Engineer: A cysteine on one strand of the target marks the site in question. The protein is thiamine diphosphokinase from a flowering plant, and its partner is a 64-residue minibinder.

Target: MDSIRDDVKEFYSNLEVKIVDEADDQDTTDLHKCVAFICDNRPTLDKSNQLCILVAGALGGRFDHEVGNINVLYRFSNTRIVLLSDDCLIYLLPRTHSHEIFVLKSVEGPHCGLIPAGAPSASTTTTGLKWNLDDTAMSFGGLISTSNIALEEKITVHSDSDLLWTISIRHPNKKI

Starting binder: IIVWPFDPNKYSSEDDDVDEILKELKANAIVVDDDDDPEDIERDIELVKPVIKSILRQVRETER

In silico complex, binder last:
């Protein structure tokens, strides 16, 4: 029991030291360094398990920082990373899989988007949105899906490109 | 920036697990690139509370 707690404390202490030591590394952000360390040193999970990483405070503020933090999603596309803010969440849909997105309407939506922030897409197909794509090309600078609406609880996305999924978060007491 | 690694397969999607998940997140929170500020950690964990069930549902129902 005590040795497990000491191992956990050592893990986080080593992470703080690594982040400070790499503070001048202009090629990677502090979020990148944190995620890389977690992925390399997390205690082994069952192979049926997936590590999930929740991040707050990475959205908003300076735009170049926000873009750099979104870049982490692309750099670690095999890891479930969710960026949270007051207003939305964002995660990556890797092109390697077809995706089913389950929308909890009590807390998510209705406004959502699919954004090809990396490579262009020649073919994206969706179901469950108010404005679905059907073998539709998208690119930054061309067509992107913003101000879409999650109509169904289950949304499907298939694409030849990595896409950002974003959906609004409901605020129980905030009215516009 | 605050980061919370967690294993979603440790938890069911039942209501009791939300409180246990939040306790584990608070204990394992990683503060990146800022001074420690307990108010920021507490504020940011409140962002997670409404969406944690959605995240658990998403992880369990995603096709491979």
């Amino acid at each position: 029991m005590d040795s497990i707690r000491d191992d956990v404390k050592e893990f986080y202490s080593n992470l703080e030291v690594k982040i400070v030591d790499e503070a001048d590394d202009q090629d990677t952000t502090d979020l990148h360094k944190c995620v890389a360390f977690i992925c390399d040193n997390r205690p082994t999970l069952d192979k049926s398990n997936q590590l999930c990483i929740l991040v707050a405070g990475a959205l908003g503020g300076r735009f170049d920082h926000e873009v750099g933090n979104i870049n982490v999603l692309y750099r670690f596309s095999n890891t479930r990373i969710v960026l949270l803010s007051d207003d939305c969440l964002i995660y990556l849909l890797p092109r390697t899989h077809s995706h089913e997105i389950f929308v909890l309407k009590s807390v998510e939506g209705p406004h959502c988007g699919l954004i090809p922030a990396g490579a262009p897409s020649a073919s994206t197909t969706t179901t469950g949105l108010k404005w679905n794509l059907d073998d539709t090309a998208m690119s930054f600078g061309g067509l992107i899906s913003t101000s879409n609406i999650a109509l169904e609880e289950k949304i499907t996305v298939h694409s030849d490109s990595d896409l950002l999924w974003t959906i609004s978060i409901r605020h129980p007491n905030k009215k516009i | 920036i605050i980061v919370w690694p967690f294993d979603p397969n440790k938890y069911s999607s039942e209501d009791d697990d939300v409180d246990e998940i939040l306790k584990e997140l608070k204990a394992n929170a990683i503060v990146v690139d800022d001074d420690d500020d307990p108010e920021d950690i507490e504020r940011d964990i409140e962002l997670v509370k409404p969406v944690i069930k959605s995240i658990l549902r998403q992880v369990r129902e995603t096709e491979r």

How do they meet?

Analyst: Every structure and outcome here is a prediction model's reading of the interface, with no laboratory measurement behind it. The binder's first strand pairs with the target's Cys52, Leu54 and Ala56, while its second helix runs past the target's Leu84, Ile169 and Phe102. Each variant carries swaps in the binder and is compared with the parent, the best design so far.

Engineer: What comes of asparagine 28 to glutamate, valine 51 to alanine and valine 59 to alanine? In the first helix, Asn28 rests on target Tyr12. In the second, Val51 meets target Ile169 and Val59 grazes Arg80.

Analyst: The variant scores level with the parent, which stays. Ala51 settles against target Leu84, while the other two hold no contact. The lost packing appears dispensable or compensated.

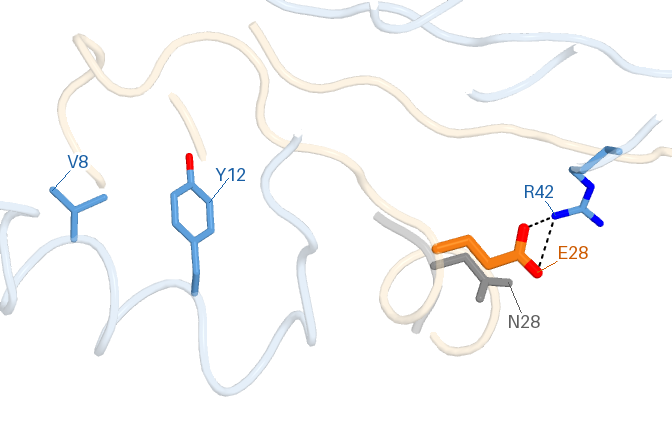
Asparagine 28 to glutamate near target Tyr12 and Arg42, with the old side chain gray, the new one orange and target residues blue. These views use one predicted model apiece and draw its polar contacts as dashes; the text counts only contacts that most of the models share.

Engineer: And valine 3 to proline, aspartate 7 to glutamate and glutamate 63 to glutamine? Strand residue Val3 lies against target Cys34 and Val55. In the loops, Asp7 brushes target Arg42, Leu45 and Gln50, and Glu63 is free.

Analyst: The modelled interface deteriorates sharply, leaving no reliable placement. Proline restricts the backbone and may distort the pairing strand, though the other swaps could contribute.

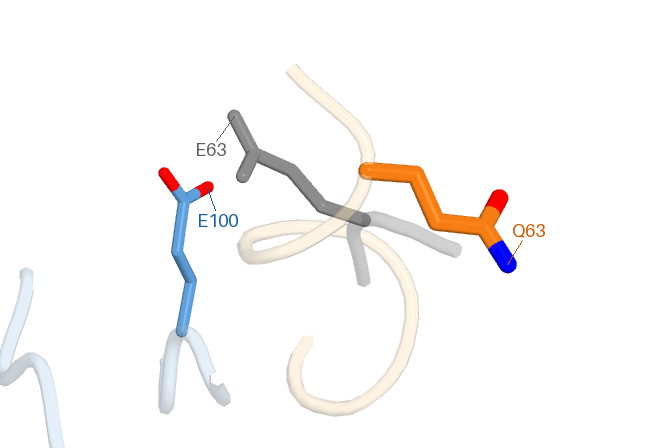
Glutamate 63 to glutamine near target Glu100, overlaid on the parent's pose.

Engineer: Take aspartate 33 to methionine, proline 50 to serine and glutamate 61 to glutamine. Loop residue Asp33 has no partner. Along the second helix, Pro50 skims target Val107 and Glu61 leans on Phe102.

Analyst: This scores far below the parent, and the binder cannot be docked with confidence. The few original contacts don't explain so large a fall.

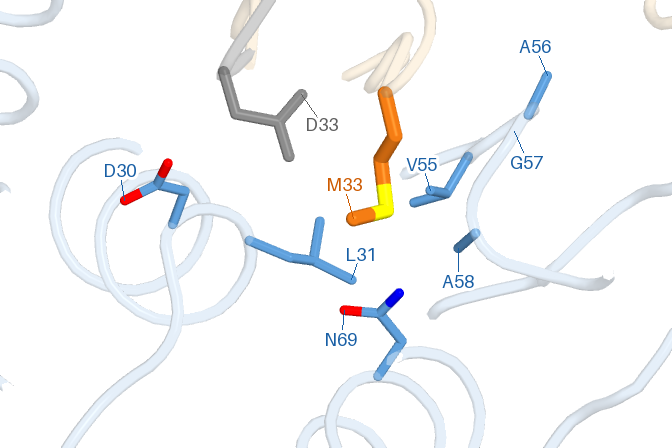
Aspartate 33 to methionine, overlaid on the parent's pose near target Asp30, Leu31 and Asn69.

Engineer: What about phenylalanine 6 to methionine with proline 50 to tyrosine? Phe6 pairs its backbone with target Cys52 and touches both it and Leu54. Pro50 only just reaches target Val107.

Analyst: The modelled interface improves, and both swaps enter the parent. Met6 keeps Cys52 but gives up Leu54. Tyr50 spreads across target Val107 and Ile169 through Pro172, hydrogen bonding to the Arg170 backbone. A broad ring with a polar tip plausibly suits these loops, although the swaps aren't separated.

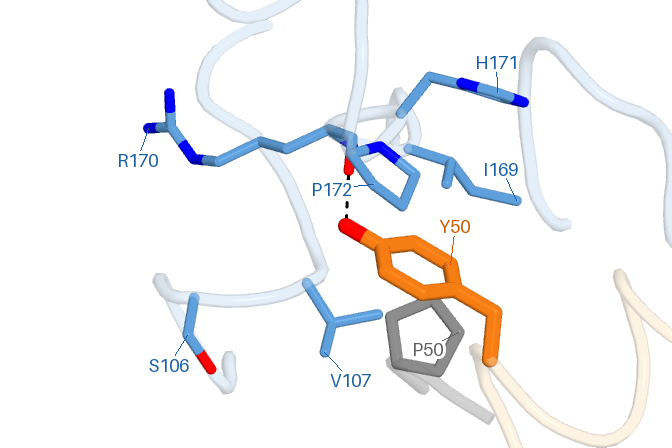
Proline 50 to tyrosine beside target Val107, Ile169, Arg170, His171 and Pro172.

Engineer: How do glutamate 39 to aspartate and glutamate 63 to glutamine fare? Glu39, in the second helix, has no partner, and Glu63 now grazes target Asn49 and Arg80.

Analyst: They score below the parent. Gln63 hydrogen bonds to the target's Asn49 backbone, but binder Arg43 leaves target Asp86 and binder Ser54 leaves Val107. A bond at the tail may not repay losses along the helix.

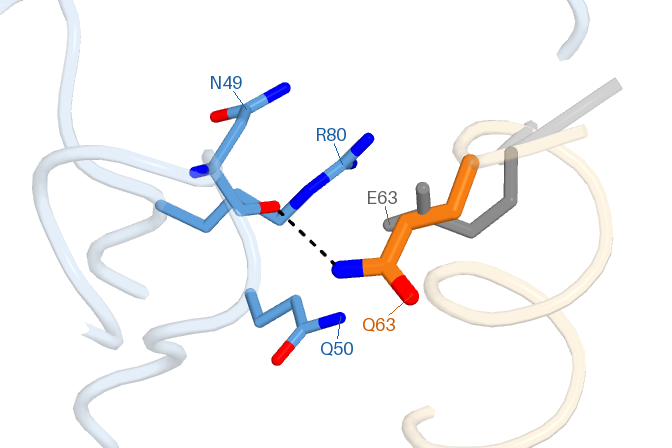
Glutamate 63 to glutamine near target Asn49, Gln50 and Arg80.

Engineer: Consider glutamate 46 to valine and leucine 47 to phenylalanine, in the second helix. Glu46 is unengaged, while Leu47 sits on target Leu84 and Ser85.

Analyst: The modelled interface deteriorates badly, and no credible pose emerges. The ring may crowd leucine's seat, or valine, a poorer helix former, may unsettle the binder.

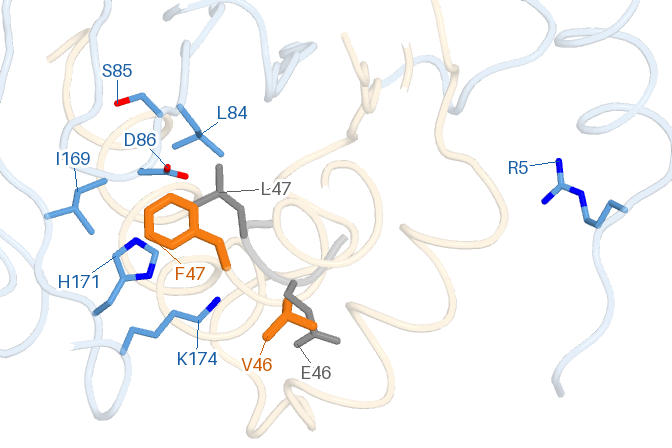
Leucine 47 to phenylalanine and glutamate 46 to valine near target Leu84, Ser85 and Asp86.

Engineer: And glutamate 39 to isoleucine with isoleucine 55 to phenylalanine? Glu39 touches nothing steadily, and Ile55, on the same helix, meets target Leu54.

Analyst: The variant lands far below the parent, its placement uncertain. Target Leu54 also meets the binder's strand, so there may be little room for another ring.

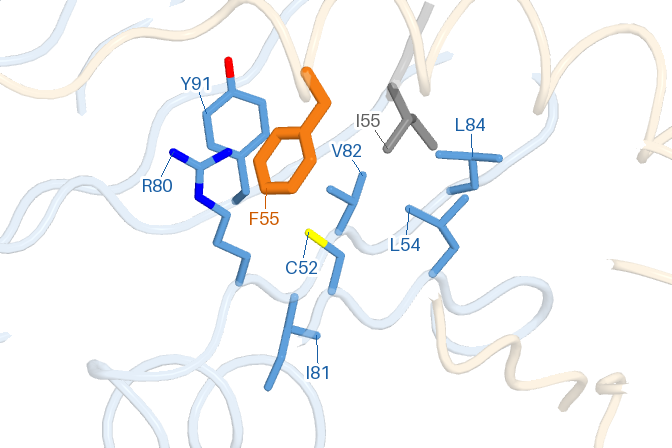
Isoleucine 55 to phenylalanine among target Leu54, Val82 and Leu84.

Engineer: Suppose we take methionine 6 to threonine, aspartate 44 to glutamate and arginine 57 to asparagine. Met6 pairs with target Cys52. On the second helix, Asp44 touches target Ala56, and Arg57 skims Phe102 through Leu104 and Glu153.

Analyst: The modelled interface deteriorates severely, with no dependable pose. Threonine may cover Cys52 poorly, or glutamate may be too long beside Ala56, but neither is isolated.

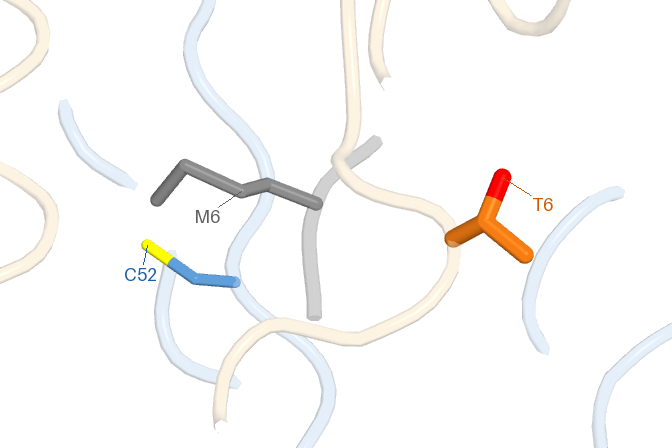
Methionine 6 to threonine by target Cys52, overlaid on the parent's pose.

Engineer: What follows from aspartate 34 to glutamate, valine 51 to alanine and glutamate 61 to lysine? Loop residue Asp34 contacts target Ile19, Val51 contacts Leu84 and Val107, and Glu61 contacts Phe102.

Analyst: It scores far below the parent. Glu34 comes free, Ala51 keeps only target Leu84, and Lys61 forms a salt bridge with target Glu100 and a backbone bond with Ser98. Meanwhile binder Tyr50 loses target Ile169 and Arg170, which may outweigh the new charge pair.

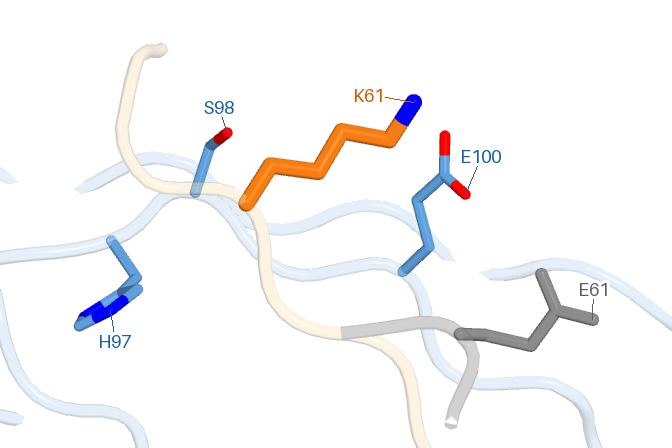
Glutamate 61 to lysine near target His97, Ser98 and Glu100, with the parent overlaid on the new pose.

Engineer: How about proline 5 to glycine, glutamate 46 to valine and glutamine 58 to serine? Strand residue Pro5 rests on target Ile38, and Glu46 is free. In the second helix, Gln58 touches target Ile101 and hydrogen bonds to the Glu100 and Phe102 backbone.

Analyst: A steep deterioration leaves the binder without a trustworthy position. Glycine probably loosens the strand, and serine may be too short for those bonds. Val46 also appeared in an earlier collapse, so it remains suspect.

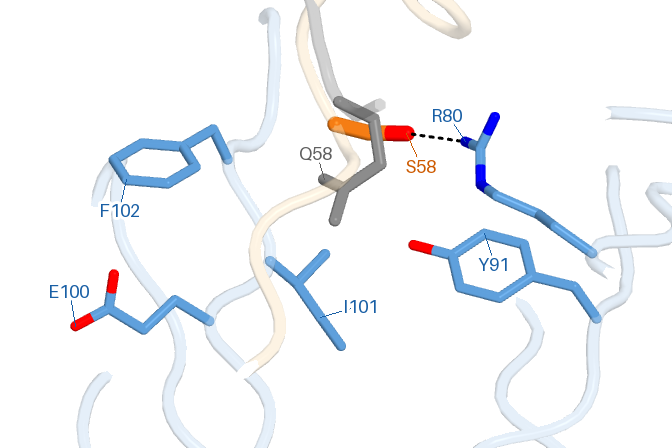
Glutamine 58 to serine beside target Glu100, Ile101 and Phe102.

Engineer: And asparagine 28 to glutamate with glutamate 42 to alanine? Asn28 now brushes target Arg42, and the binder's Glu42, in the second helix, touches target Val8.

Analyst: The pair scores below the parent, although Glu28 forms a salt bridge with target Arg42 and Ala42 retains Val8. The contacts offer no clear explanation.

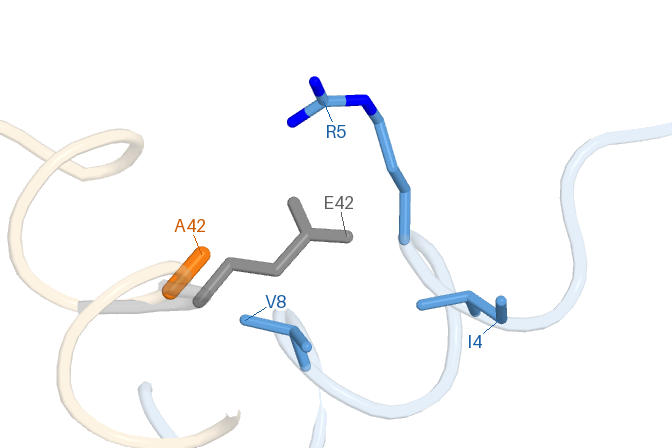
Glutamate 42 to alanine near target Ile4, Arg5 and Val8.

Engineer: What of methionine 6 to tryptophan and glutamate 46 to aspartate? Met6 lies along target Cys52, and Glu46 has no partner.

Analyst: The modelled interface deteriorates. Trp6 keeps the pairing, but the binder shifts and its Gln58 loses the bonds to target Glu100 and Phe102. Tryptophan's bulk or aspartate's weak helix preference could be responsible.

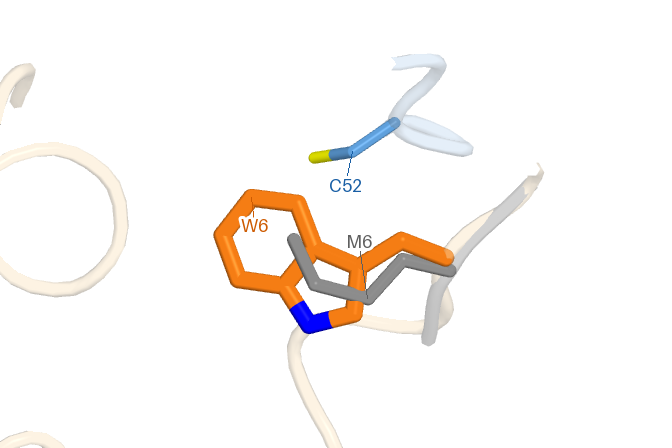
Methionine 6 to tryptophan against target Cys52.

Engineer: Take proline 8 to histidine and lysine 26 to phenylalanine. Pro8, in the loop after the strand, touches target Cys52, and Lys26, in the first helix, touches target Phe11.

Analyst: That scores far below the parent. His8 bonds backbone to backbone with target Gln50, and Phe26 stays on Phe11. However, binder Gln58 leaves target Ile101 and binder Val59 leaves Arg80, so the reshaped loop may disturb the helix's far end.

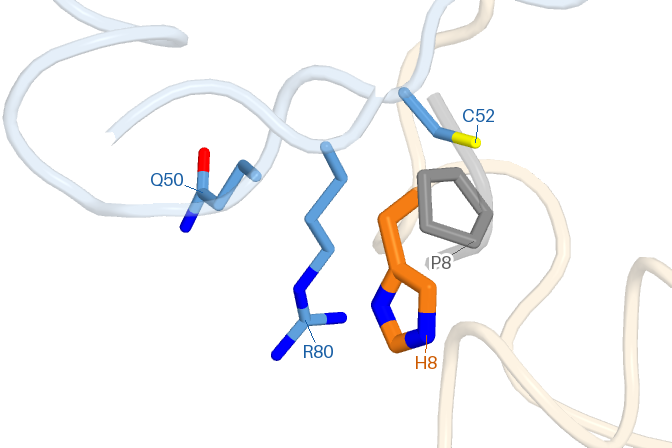
Proline 8 to histidine near target Gln50, Cys52 and Arg80.

Engineer: How do lysine 26 to glutamate, tyrosine 50 to aspartate and glutamate 61 to proline compare? Lys26 meets target Phe11, Tyr50 covers Val107 and Ile169 through Pro172, and Glu61 meets Phe102.

Analyst: The modelled interface deteriorates greatly. Glu26 detaches, Asp50 reaches only target Pro172, and Pro61 merely grazes Gln50 and Arg80 on the target. Losing the ring and putting proline in a helix are both likely costs.

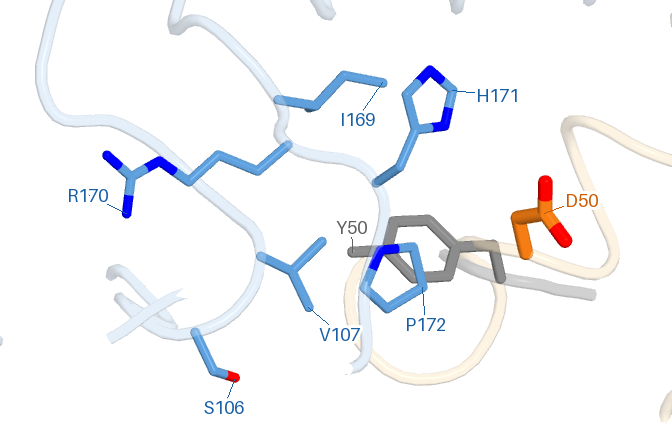
Tyrosine 50 to aspartate beside target Val107, Ile169, Arg170 and Pro172.

Engineer: And arginine 57 to threonine with glutamine 58 to leucine? Arg57 lightly touches target Phe102 through Leu104 and Glu153, while Gln58 bonds to the Glu100 and Phe102 backbone.

Analyst: They score below the parent, and the pose moves. Thr57 skims target Phe102, and Leu58 turns to target Tyr91. Leucine's side chain cannot hydrogen bond, which likely leaves that backbone edge unsatisfied.

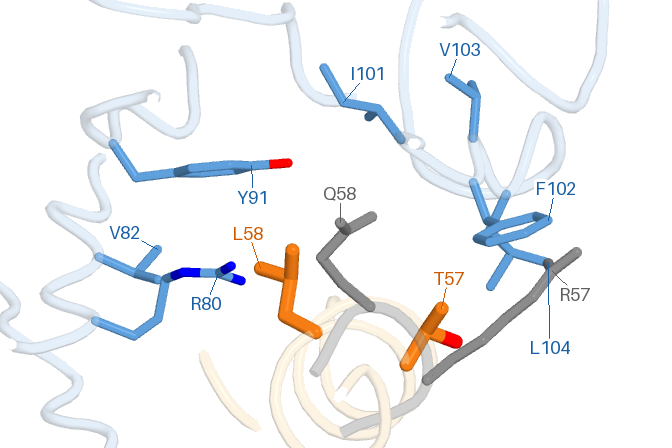
Glutamine 58 to leucine and arginine 57 to threonine near target Tyr91, Ile101 and Phe102.

Engineer: What about isoleucine 1 to methionine and aspartate 34 to proline? Both lie in loops, Ile1 on target Ala58 and Asp34 on target Ile19.

Analyst: This variant scores above the parent and replaces it. Met1 reaches target Leu31, Val55 and Gly57 as well as Ala58, while Pro34 just brushes target Tyr12. The long, flexible methionine seems to suit this nonpolar recess, though proline may also help by stiffening its loop.

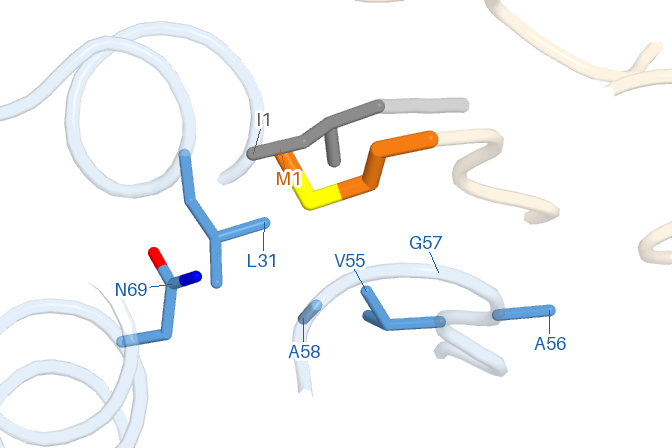
Isoleucine 1 to methionine among target Leu31, Val55, Gly57 and Ala58.

Engineer: Consider tryptophan 4 to phenylalanine, aspartate 35 to asparagine and glutamate 61 to lysine. Trp4 pairs with and covers target Leu54, loop residue Asp35 is free, and Glu61 touches target Phe102.

Analyst: The modelled interface improves, so all three carry forward. The swapped positions keep their contacts, and Asn35 stays free. Elsewhere, binder Met6 gains target Leu54, and binder Arg57 bonds to the Phe102 backbone and settles against Glu153. The smaller ring may allow a closer fit. Lys61 also appeared in a much poorer variant, so its effect is uncertain.

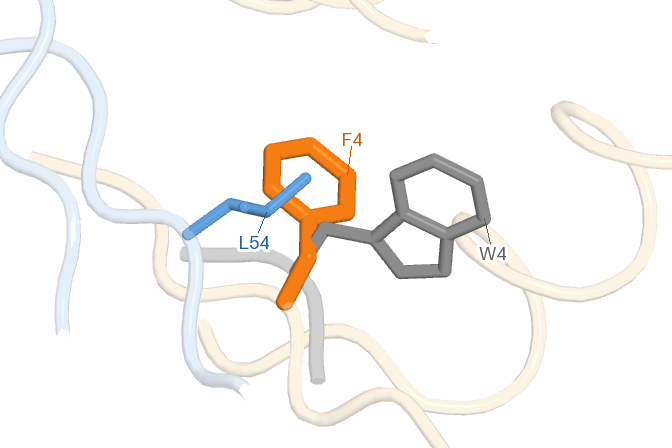
Tryptophan 4 to phenylalanine against target Leu54.

Engineer: And aspartate 7 to asparagine, valine 51 to glycine and arginine 57 to histidine? Asp7 touches target Leu45, and Val51 touches Leu84, Val107 and Ile169. Arg57 has that backbone bond and a salt bridge to target Glu153.

Analyst: There is essentially no change, and the parent stays. Gly51 sheds most of its packing, but Asn7 hydrogen bonds to target Gln50 and His57 lies on target Phe102 and Leu104. Binder Val31 also pairs with target Lys18, so gains may offset losses.

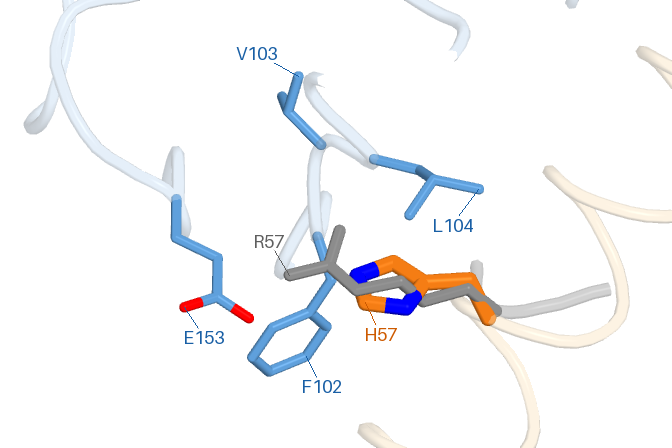
Arginine 57 to histidine near target Phe102, Leu104 and Glu153.

Engineer: How do isoleucine 30 to glutamate and valine 59 to glutamate fare? Loop residue Ile30 sits on target Cys34 and Ile38, and Val59 on target Arg80.

Analyst: The modelled interface deteriorates and the binder shifts. Glu30 keeps only Cys34, while Glu59 grazes target Glu100 and Phe102. Binder Arg57 loses its bond to Phe102, and binder Gln58 its bond to Glu100. Charge probably suits the nonpolar helix face poorly, and Glu100 may repel Glu59.

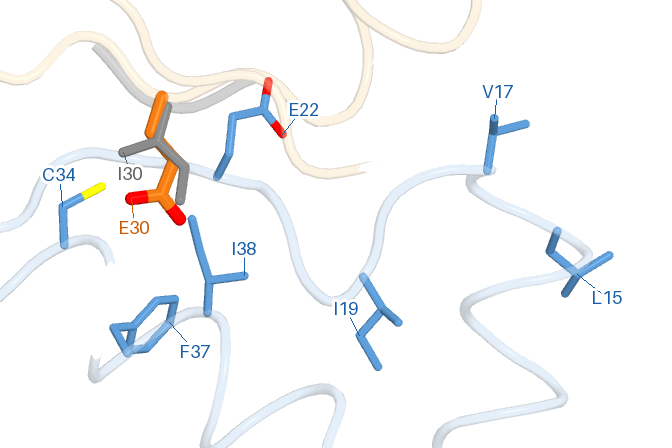
Isoleucine 30 to glutamate near target Cys34, Phe37 and Ile38.

Engineer: Which design comes out best overall?

Analyst: The one carrying Met1, Phe4, Met6, Pro34, Asn35, Tyr50 and Lys61. It scores far above the start, with a confidently predicted interface.

Final binder: MIVFPMDPNKYSSEDDDVDEILKELKANAIVVDPNDDPEDIERDIELVKYVIKSILRQVRKTER

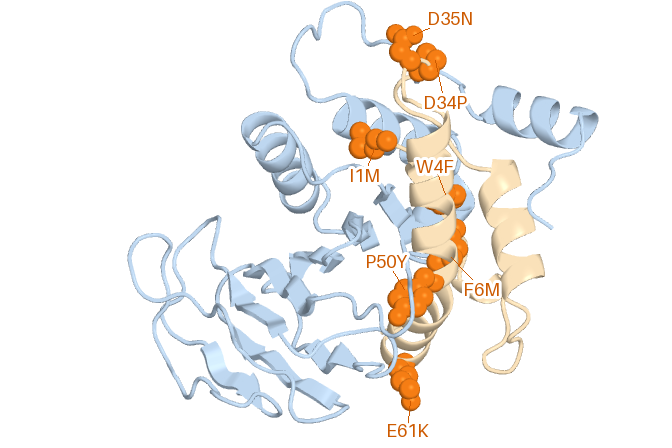
The final complex, with the target pale blue, the binder pale orange and side chains that differ from the start as orange spheres.

Engineer: So what does this target want from a binder?

Analyst: The predictions favor a strand whose positions 2, 4 and 6 pair with target Ala56, Leu54 and Cys52. Around it they favor nonpolar side chains: binder Met1 reaching target Leu31, Phe4 and Met6 covering Leu54, and Val3, Pro5 and Ile30 against the target helix bearing Cys34 and Ile38.

On the binder's second helix, they favor aliphatic residues at 47 and 55, tyrosine at 50 for the target loop around Arg170, and glutamine at 58 for the backbone of target Glu100 and Phe102. Binder positions 51 and 57 look more tolerant.

Since the swaps come in groups, the warnings are inferences. The predictions disfavor new proline or glycine in the strand, tryptophan at 6, rings at 47 or 55, and acidic residues at 30, 50 or 59. They also give little reward for a peripheral salt bridge or hydrogen bond when the central contacts slip.